# Designing a nanobody against a cyanobacterial anti-sigma factor antagonist

A helical leucine near the target's C-terminus offers a binder two kinds of grip: a hydrophobic side chain and a backbone open to hydrogen bonding. The target is an anti-sigma factor antagonist from Cyanobacteriota, and the binder is a nanobody. All structures and binding effects here are computed, and none has been measured.

Target sequence: MNQQVKVIAISGSFNATNSQNFQQSIKEVIDKRISIVLIDCHHVTFMDSSGLGTLILTFKALQESGIKMVICSINEQVRMLFELTGMDGKFTIFPSQEAFENILLSAT

Starting nanobody, numbered sequentially along the chain: QLQLVESGGGLVQAGGSMRLSCAASRNIEDYGVGWHRQAPGKQRELVAKILFNYTEYADSVKGRFTISRDNTKNTVYLQMNSLKVEDTAVYYCAALNVDTPGPYWGQGTQVTVSS

This is the structural model for those sequences.
């Protein structure tokens, strides 16, 4: 596994109340030599505006630390939330972790 | 369709430096981009690759070569320092994203390192 890439999975209904483990994982990443954080959403069933707010703050914090935030495997509800708020133009989104890894690991 | 054009190759003395450019016909910000080289009679080998701010290098070039990108110019660079005769090859760039069935390749640029 590439040591410069950290995969962080989130799940269920993602909101500010249940994002504490996610926020701790991000804090730990910022203190290390990580180039890319991949946020895996394939187990996310629902995201509200507070969950989106957490992602936006995370995006800004990672950007300030020189770390690229990448999101994958969003469902239709999350996609619509990003589109309604314009975040689909700000976030880098891959269809799956496999699609991201194929680009990263392929001998291009 | 994505088009890639390499430039910057030529003749250089050992110990010298050279920068190669890979210009893309459109935005490649979400592409993985690699520089490859093929010396006469040898298999093509990956030299360096970049995806966002992630970079990776072949052991034979670590510390001497640097890959970088300028997304405002749709261009990926290979800065080659401390060149050796062994670096003589045709250098190709290749680019791949999630939507492509396989990588796009440039036509190549010759690098010749003389002793």
């Amino acid at each position: 596994m590439n040591q410069q890439v950290k995969v962080i999975a989130i799940s269920g209904s993602f909101n500010a109340t249940n994002s504490q483990n996610f926020q701790q994982s991000i804090k730990e990443v910022i203190d290390k030599r990580i180039s890319i954080v991949l946020i895996d959403c394939h187990h996310v069933t629902f995201m509200d505006s507070s969950g989106l707010g957490t992602l936006i703050l995370t995006f800004k914090a990672l950007q300030e630390s020189g770390i690229k935030m990448v999101i994958c495997s969003i469902n239709e509800q999350v996609r619509m939330l990003f589109e309604l708020t314009g975040m689909d133009g700000k976030f880098t989104i891959f269809p799956s972790q496999e699609a991201f890894e194929n680009i990263l690991l392929s001998a291009t | 369709q994505l088009q890639l054009v390499e430039s910057g190759g030529g003749l250089v003395q050992a110990g010298g430096s050279m920068r190669l450019s890979c210009a893309a016909s459109r935005n490649i910000e979400d592409y993985g981009v690699g520089w490859h080289r093929q010396a006469p009679g040898k298999q093509r080998e990956l030299v360096a690759k970049i995806l966002f701010n992630y970079t990776e290098y072949a052991d034979s070039v670590k510390g001497r070569f640097t890959i970088s990108r300028d997304n405002t110019k749709n261009t990926v660079y290979l800065q080659m320092n401390s060149l050796k005769v062994e670096d003589t090859a045709v250098y190709y760039c290749a680019a791949l994203n999630v939507d492509t069935p396989g990588p796009y390749w440039g036509q190549g640029t010759q690098v010749t390192v003389s002793s």

That leucine is target Leu104. In the binder's CDR2 loop, Lys49 hydrogen-bonds to its backbone while Leu51 and Tyr54 rest against it, and Phe52 lies on nearby strands. From CDR3, binder Val98 reaches target Phe94 and Ile103. Each round mutates the incumbent, the best design so far.

## Round 1

Mutating binder valine 33 to methionine and asparagine 53 to glycine gives a predicted loss. Asn53 hydrogen-bonds to the backbone of target Ser35 and Gly66, bonds that glycine gives up, and Met33 finds no steady partner. A new salt bridge from binder Glu29 to target Lys68 apparently cannot compensate, so the starting design stays.

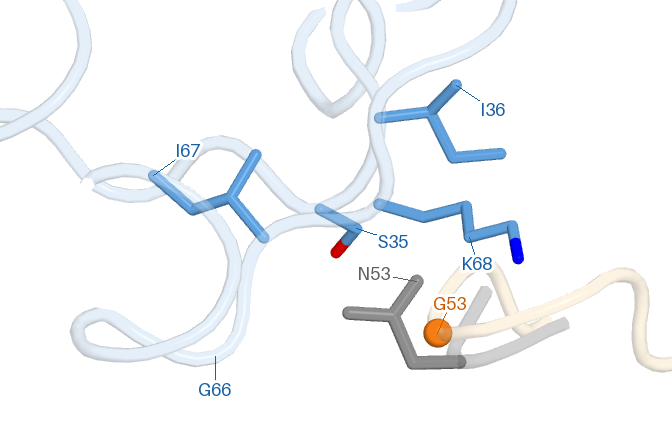
Asparagine 53 to glycine, with the old side chain gray, the new residue orange, and target residues including Ser35 and Gly66 blue. Only one of the repeated predictions is pictured each time, with dashes for its possible hydrogen bonds; the text goes by what most predictions agree on, which may be fewer bonds.

## Round 2

Tyrosine 54 to lysine, with threonine 55 to isoleucine, is predicted to destabilize the complex greatly. Tyr54 hydrogen-bonds to target Asn2 and lies against Gln4, Ile36 and Leu104, whereas Thr55 only grazes Gln4. The variant cannot be placed reliably, so blaming the missing ring is an inference.

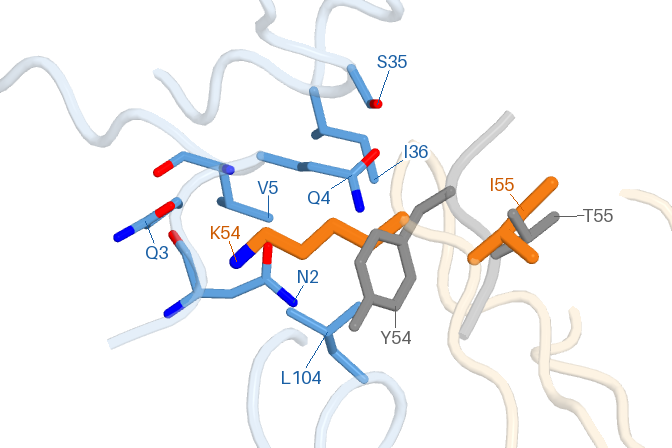
Tyrosine 54 to lysine and threonine 55 to isoleucine, laid onto the earlier pose near target Asn2, Gln4 and Leu104.

## Round 3

Glycine 34 to tyrosine and tyrosine 54 to methionine are expected to hurt badly. No dependable binding geometry emerges. Methionine lacks the ring and hydroxyl of Tyr54, and a bulky Tyr34 might crowd target Thr108, which the glycine just brushes.

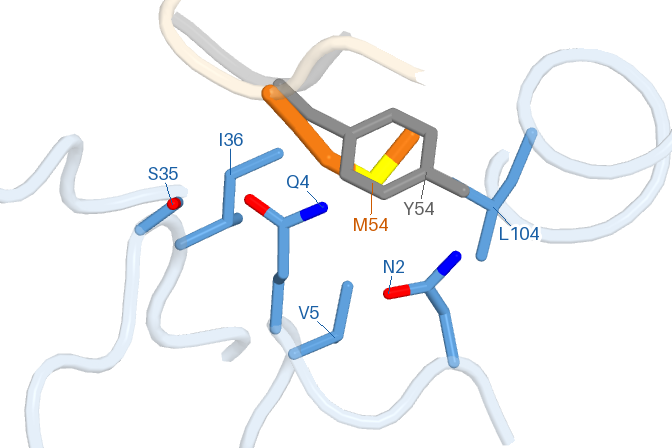
Tyrosine 54 to methionine beside target Asn2, Gln4, Ile36 and Leu104.

## Round 4

With asparagine 97 to glycine and valine 98 to proline, the modelled interaction gets stronger, and both mutations carry forward. Pro98 keeps contact with target Phe94 and Ile103 while releasing Pro95 and Ala99, and position 97 stays peripheral. Binder Leu96 now settles against target Ile103, suggesting that flexible glycine and rigid proline together reshape the loop.

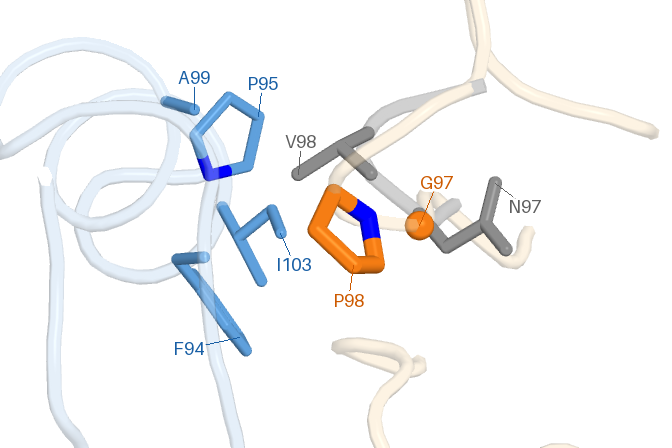
Asparagine 97 to glycine and valine 98 to proline near target Phe94 and Ile103.

## Round 5

A large predicted loss follows leucine 96 to glycine and proline 98 to glutamate. Both original side chains touch target Ile103, and the variant has no trustworthy placement. Removing one hydrophobic group and making the other charged probably suits this nonpolar patch poorly.

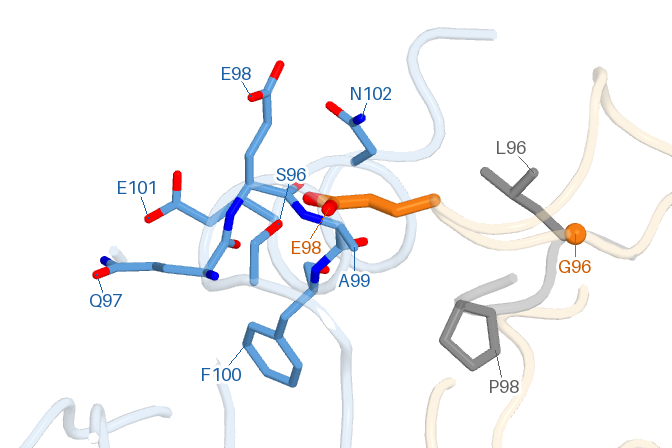
Leucine 96 to glycine and proline 98 to glutamate, overlaid on the earlier pose with target Ser96 through Asn102.

## Round 6

Phenylalanine 52 to methionine and asparagine 53 to valine make the modelled interaction much weaker. Phe52 covers target Ile36, Lys68, Val70, Thr92 and Phe94, and valine cannot supply the side-chain hydrogen bonds of Asn53. Either change could matter, and the new arrangement is too uncertain to inspect.

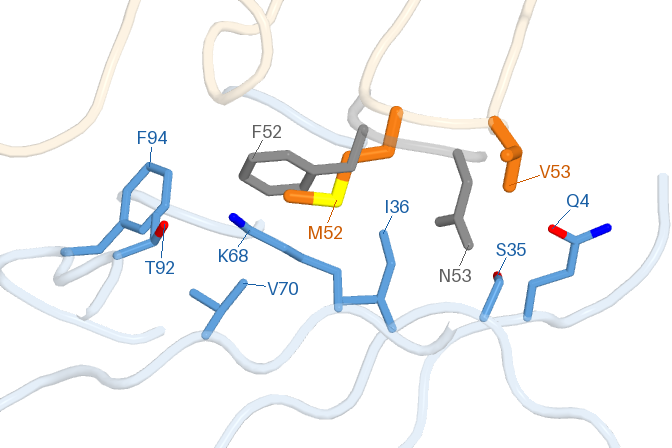
Phenylalanine 52 to methionine and asparagine 53 to valine near target Ser35, Lys68 and Phe94.

## Round 7

Lysine 49 to phenylalanine, on its own, is expected to hurt severely. Lys49 hydrogen-bonds to the backbone of target Leu104 and Leu105, and without it no convincing complex is modelled. Helix ends expose carbonyl oxygens, which likely welcome an ammonium group more than a nonpolar ring.

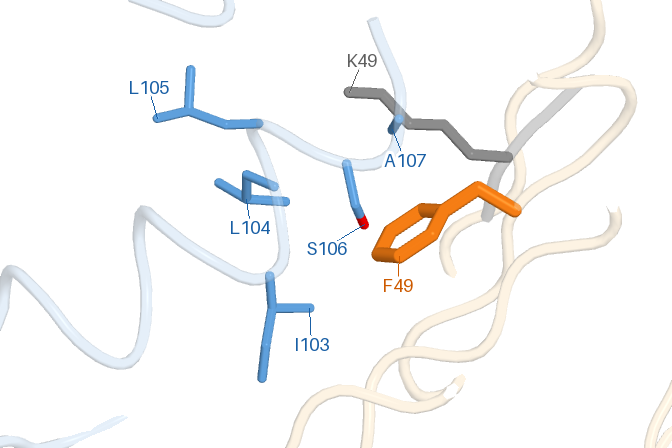
Lysine 49 to phenylalanine beside target Leu104, Leu105 and Ser106.

## Round 8

Leucine 51 to phenylalanine and phenylalanine 52 to tyrosine are predicted to stabilize the complex, giving a new incumbent. Phe51 retains target Phe100, Ile103 and Leu104 and trades Ile36 for Phe94, while Tyr52 narrows its reach to target Ile36 and Lys68. A ring at 51 may fill the hydrophobic patch better, but neither mutation is tested alone.

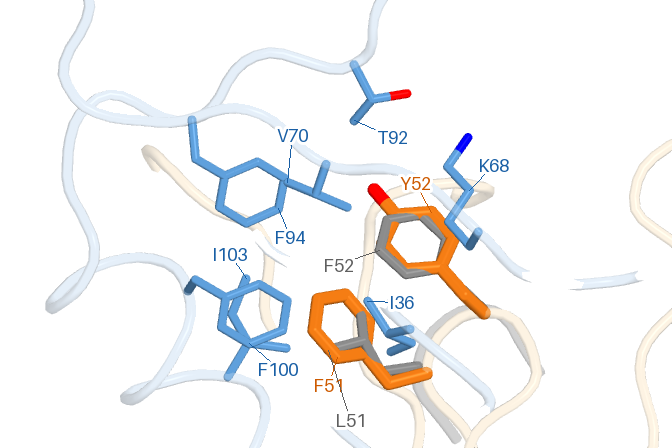
Leucine 51 to phenylalanine and phenylalanine 52 to tyrosine among target Ile36, Lys68, Phe94 and Phe100.

## Round 9

Aspartate 30 to phenylalanine with lysine 49 to arginine brings a large predicted loss. Lys49 now bonds to the backbone of target Leu104 and Ser106, while Asp30 only skims the surface. The variant's position is unresolved. Arginine keeps the charge, so its bulkier head or the new ring at 30 may be responsible.

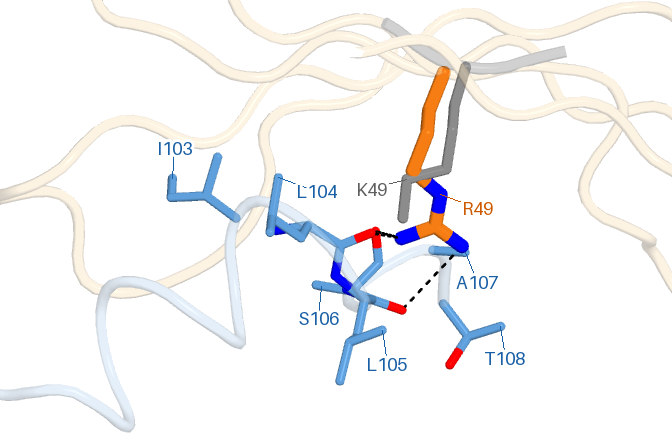
Lysine 49 to arginine near target Leu104, Ser106 and Thr108.

## Round 10

The modelled interaction gets weaker with leucine 96 to asparagine. Asn96 still touches target Ile103, but a polar amide is presumably a poorer partner for it. Although some packing appears elsewhere, binder His36 and Leu46 release target Ala107, and Lys49 loses its bond to target Ser106.

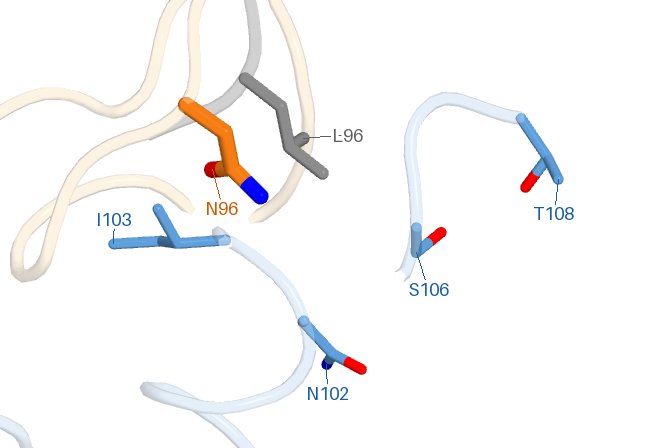
Leucine 96 to asparagine beside target Ile103 and Ser106.

## Round 11

Phenylalanine 51 to leucine and leucine 96 to glycine are predicted to destabilize the complex sharply. Leu51 swaps target Phe94 back for Ile36, and Gly96 scarcely reaches target Ile103. Binder Leu46 and Lys49 lose the same contacts as in round 10, hinting that Leu96 helps position the target's tail.

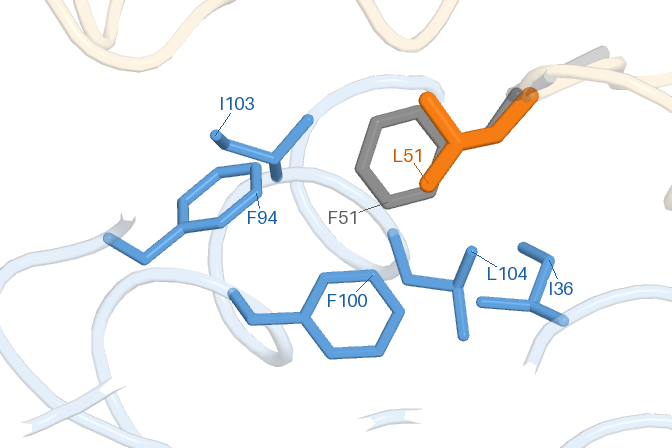
Phenylalanine 51 to leucine among target Ile36, Phe94, Phe100 and Ile103.

## Round 12

Glycine 32 to asparagine yields a predicted gain and joins the incumbent. Where glycine hardly meets the target, this CDR1 asparagine rests on target Ile103 and hydrogen-bonds to the backbone of Ile103 and Ser106. These additions seem to outweigh the packing lost by binder Phe51 on target Phe94 and by Pro98 on target Ile103.

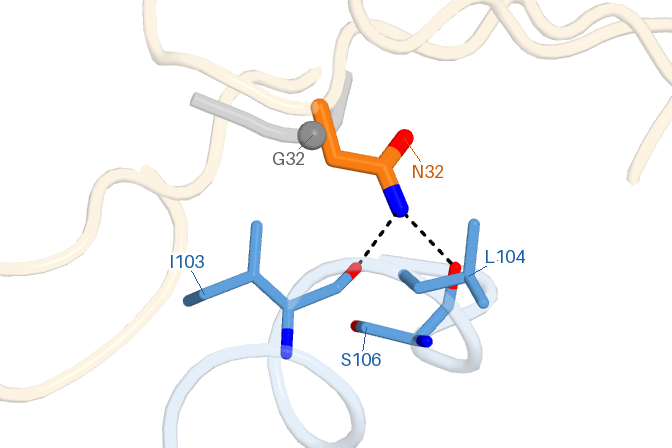
Glycine 32 to asparagine beside target Ile103, Leu104 and Ser106.

## Round 13

Together, lysine 49 to methionine and leucine 96 to tyrosine are expected to hurt greatly. Met49 touches target Ala107 but makes none of lysine's hydrogen bonds. Tyr96 leaves target Ile103 for Ser106 and Ala107, and binder Asn32 loses its bond to Ser106. Packing along the tail appears a poor substitute for the original contacts.

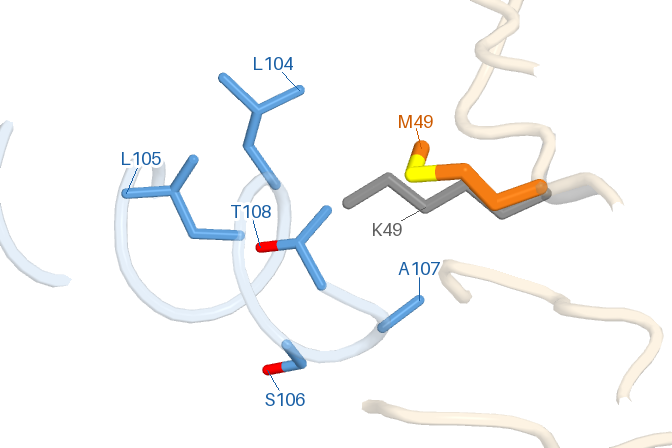
Lysine 49 to methionine near target Leu104, Ser106 and Ala107.

## Round 14

Asparagine 32 to isoleucine and leucine 96 to isoleucine produce a large predicted loss. The variant has no reliable orientation on the target. Isoleucine cannot reproduce the amide hydrogen bonds of Asn32, and at 96 its different branching may fit target Ile103 less well.

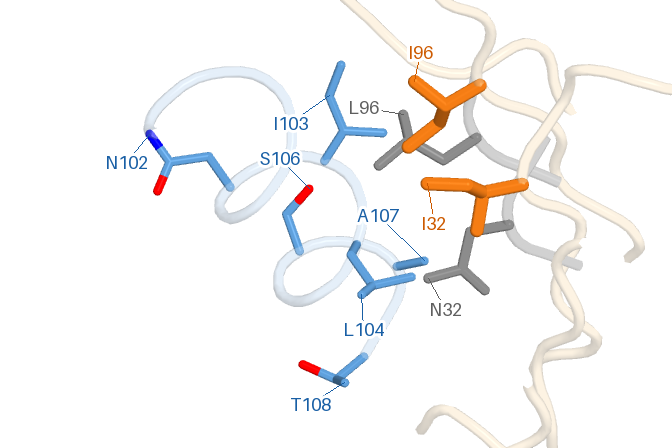
Asparagine 32 to isoleucine and leucine 96 to isoleucine near target Ile103 and Ser106.

## Round 15

After phenylalanine 51 to methionine and asparagine 53 to leucine, the modelled interaction gets far weaker. The new contacts cannot be assigned with confidence. Plausible causes are losing the ring against target Phe100, Ile103 and Leu104, and losing the amide that bonds to the backbone of target Gly66.

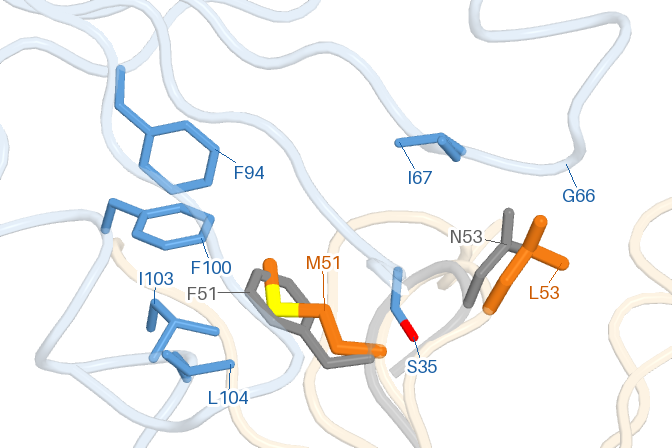
Phenylalanine 51 to methionine and asparagine 53 to leucine, superimposed on the earlier pose near target Ser35, Gly66 and Phe100.

## Round 16

Tyrosine 52 to histidine with proline 103 to alanine is predicted to destabilize the complex severely. In the incumbent, Tyr52 spans target Ile36, Lys68, Val70 and Phe94, of which histidine keeps only Lys68. Binder Ala103 also loses most of proline's contact with target Thr108. Both smaller residues probably leave surface uncovered, despite extra packing by binder Phe51.

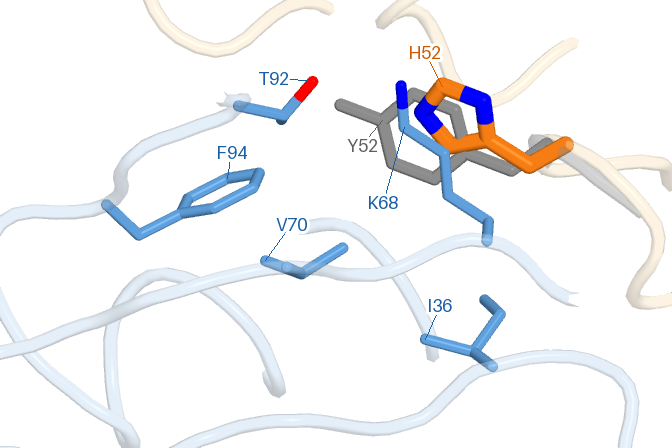
Tyrosine 52 to histidine among target Ile36, Lys68, Val70 and Phe94.

## Round 17

Asparagine 53 to threonine and tyrosine 54 to histidine give a predicted loss, so the incumbent stands. Thr53 bonds to target Ser35 but misses Gly66, while His54 preserves the bond to target Asn2 and most of tyrosine's packing. Binder Glu56 gains a bond to Asn2, but binder Thr55 loses its backbone bond to target Gln4. This partial mimicry may explain why the loss is milder than most at these positions.

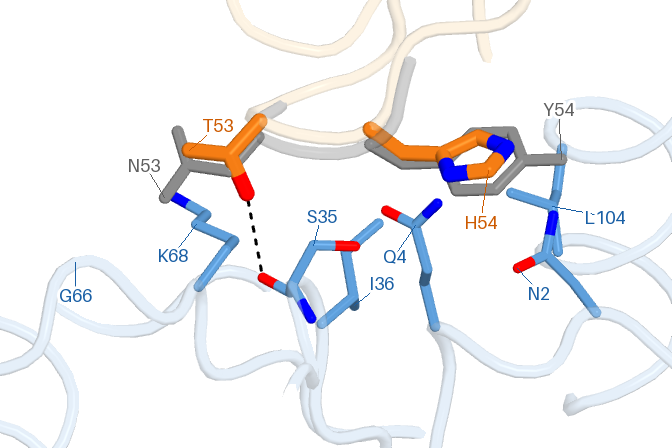
Asparagine 53 to threonine and tyrosine 54 to histidine near target Asn2, Gln4, Ser35 and Gly66.

## What this target wants from a binder

The best design is the one from round 12, a large predicted gain over the start. It carries glycine 32 to asparagine, leucine 51 to phenylalanine, phenylalanine 52 to tyrosine, asparagine 97 to glycine and valine 98 to proline.

Final sequence: QLQLVESGGGLVQAGGSMRLSCAASRNIEDYNVGWHRQAPGKQRELVAKIFYNYTEYADSVKGRFTISRDNTKNTVYLQMNSLKVEDTAVYYCAALGPDTPGPYWGQGTQVTVSS

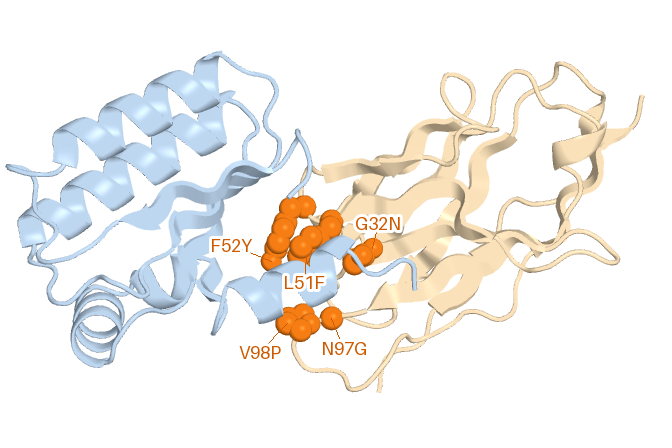
The whole final complex, with the target pale blue, the binder pale orange and the side chains that differ from the start as orange spheres.

The predictions favor hydrogen-bonding side chains facing the target's exposed backbone: binder Lys49 and Asn32 where the C-terminal helix ends, and Asn53 beside target Ser35 and Gly66. They also favor large aromatic rings in CDR2, with Phe51 against the helix, Tyr52 across the strands, and Tyr54 bridging target Asn2 and Leu104. In CDR3, they prefer hydrophobic Leu96 on target Ile103, followed by Gly97 and Pro98. Binder His36, Leu46, Pro103 and Trp105 hold the target's terminal Ala107 and Thr108.

The predictions argue against nonpolar replacements at binder positions 32, 49 and 53, smaller or nonaromatic residues at 51, 52 and 54, and polar or tiny ones at 96. Support is most direct for Asn32, Lys49 and Leu96, each isolated by a single mutation, while the other preferences are inferred from paired changes.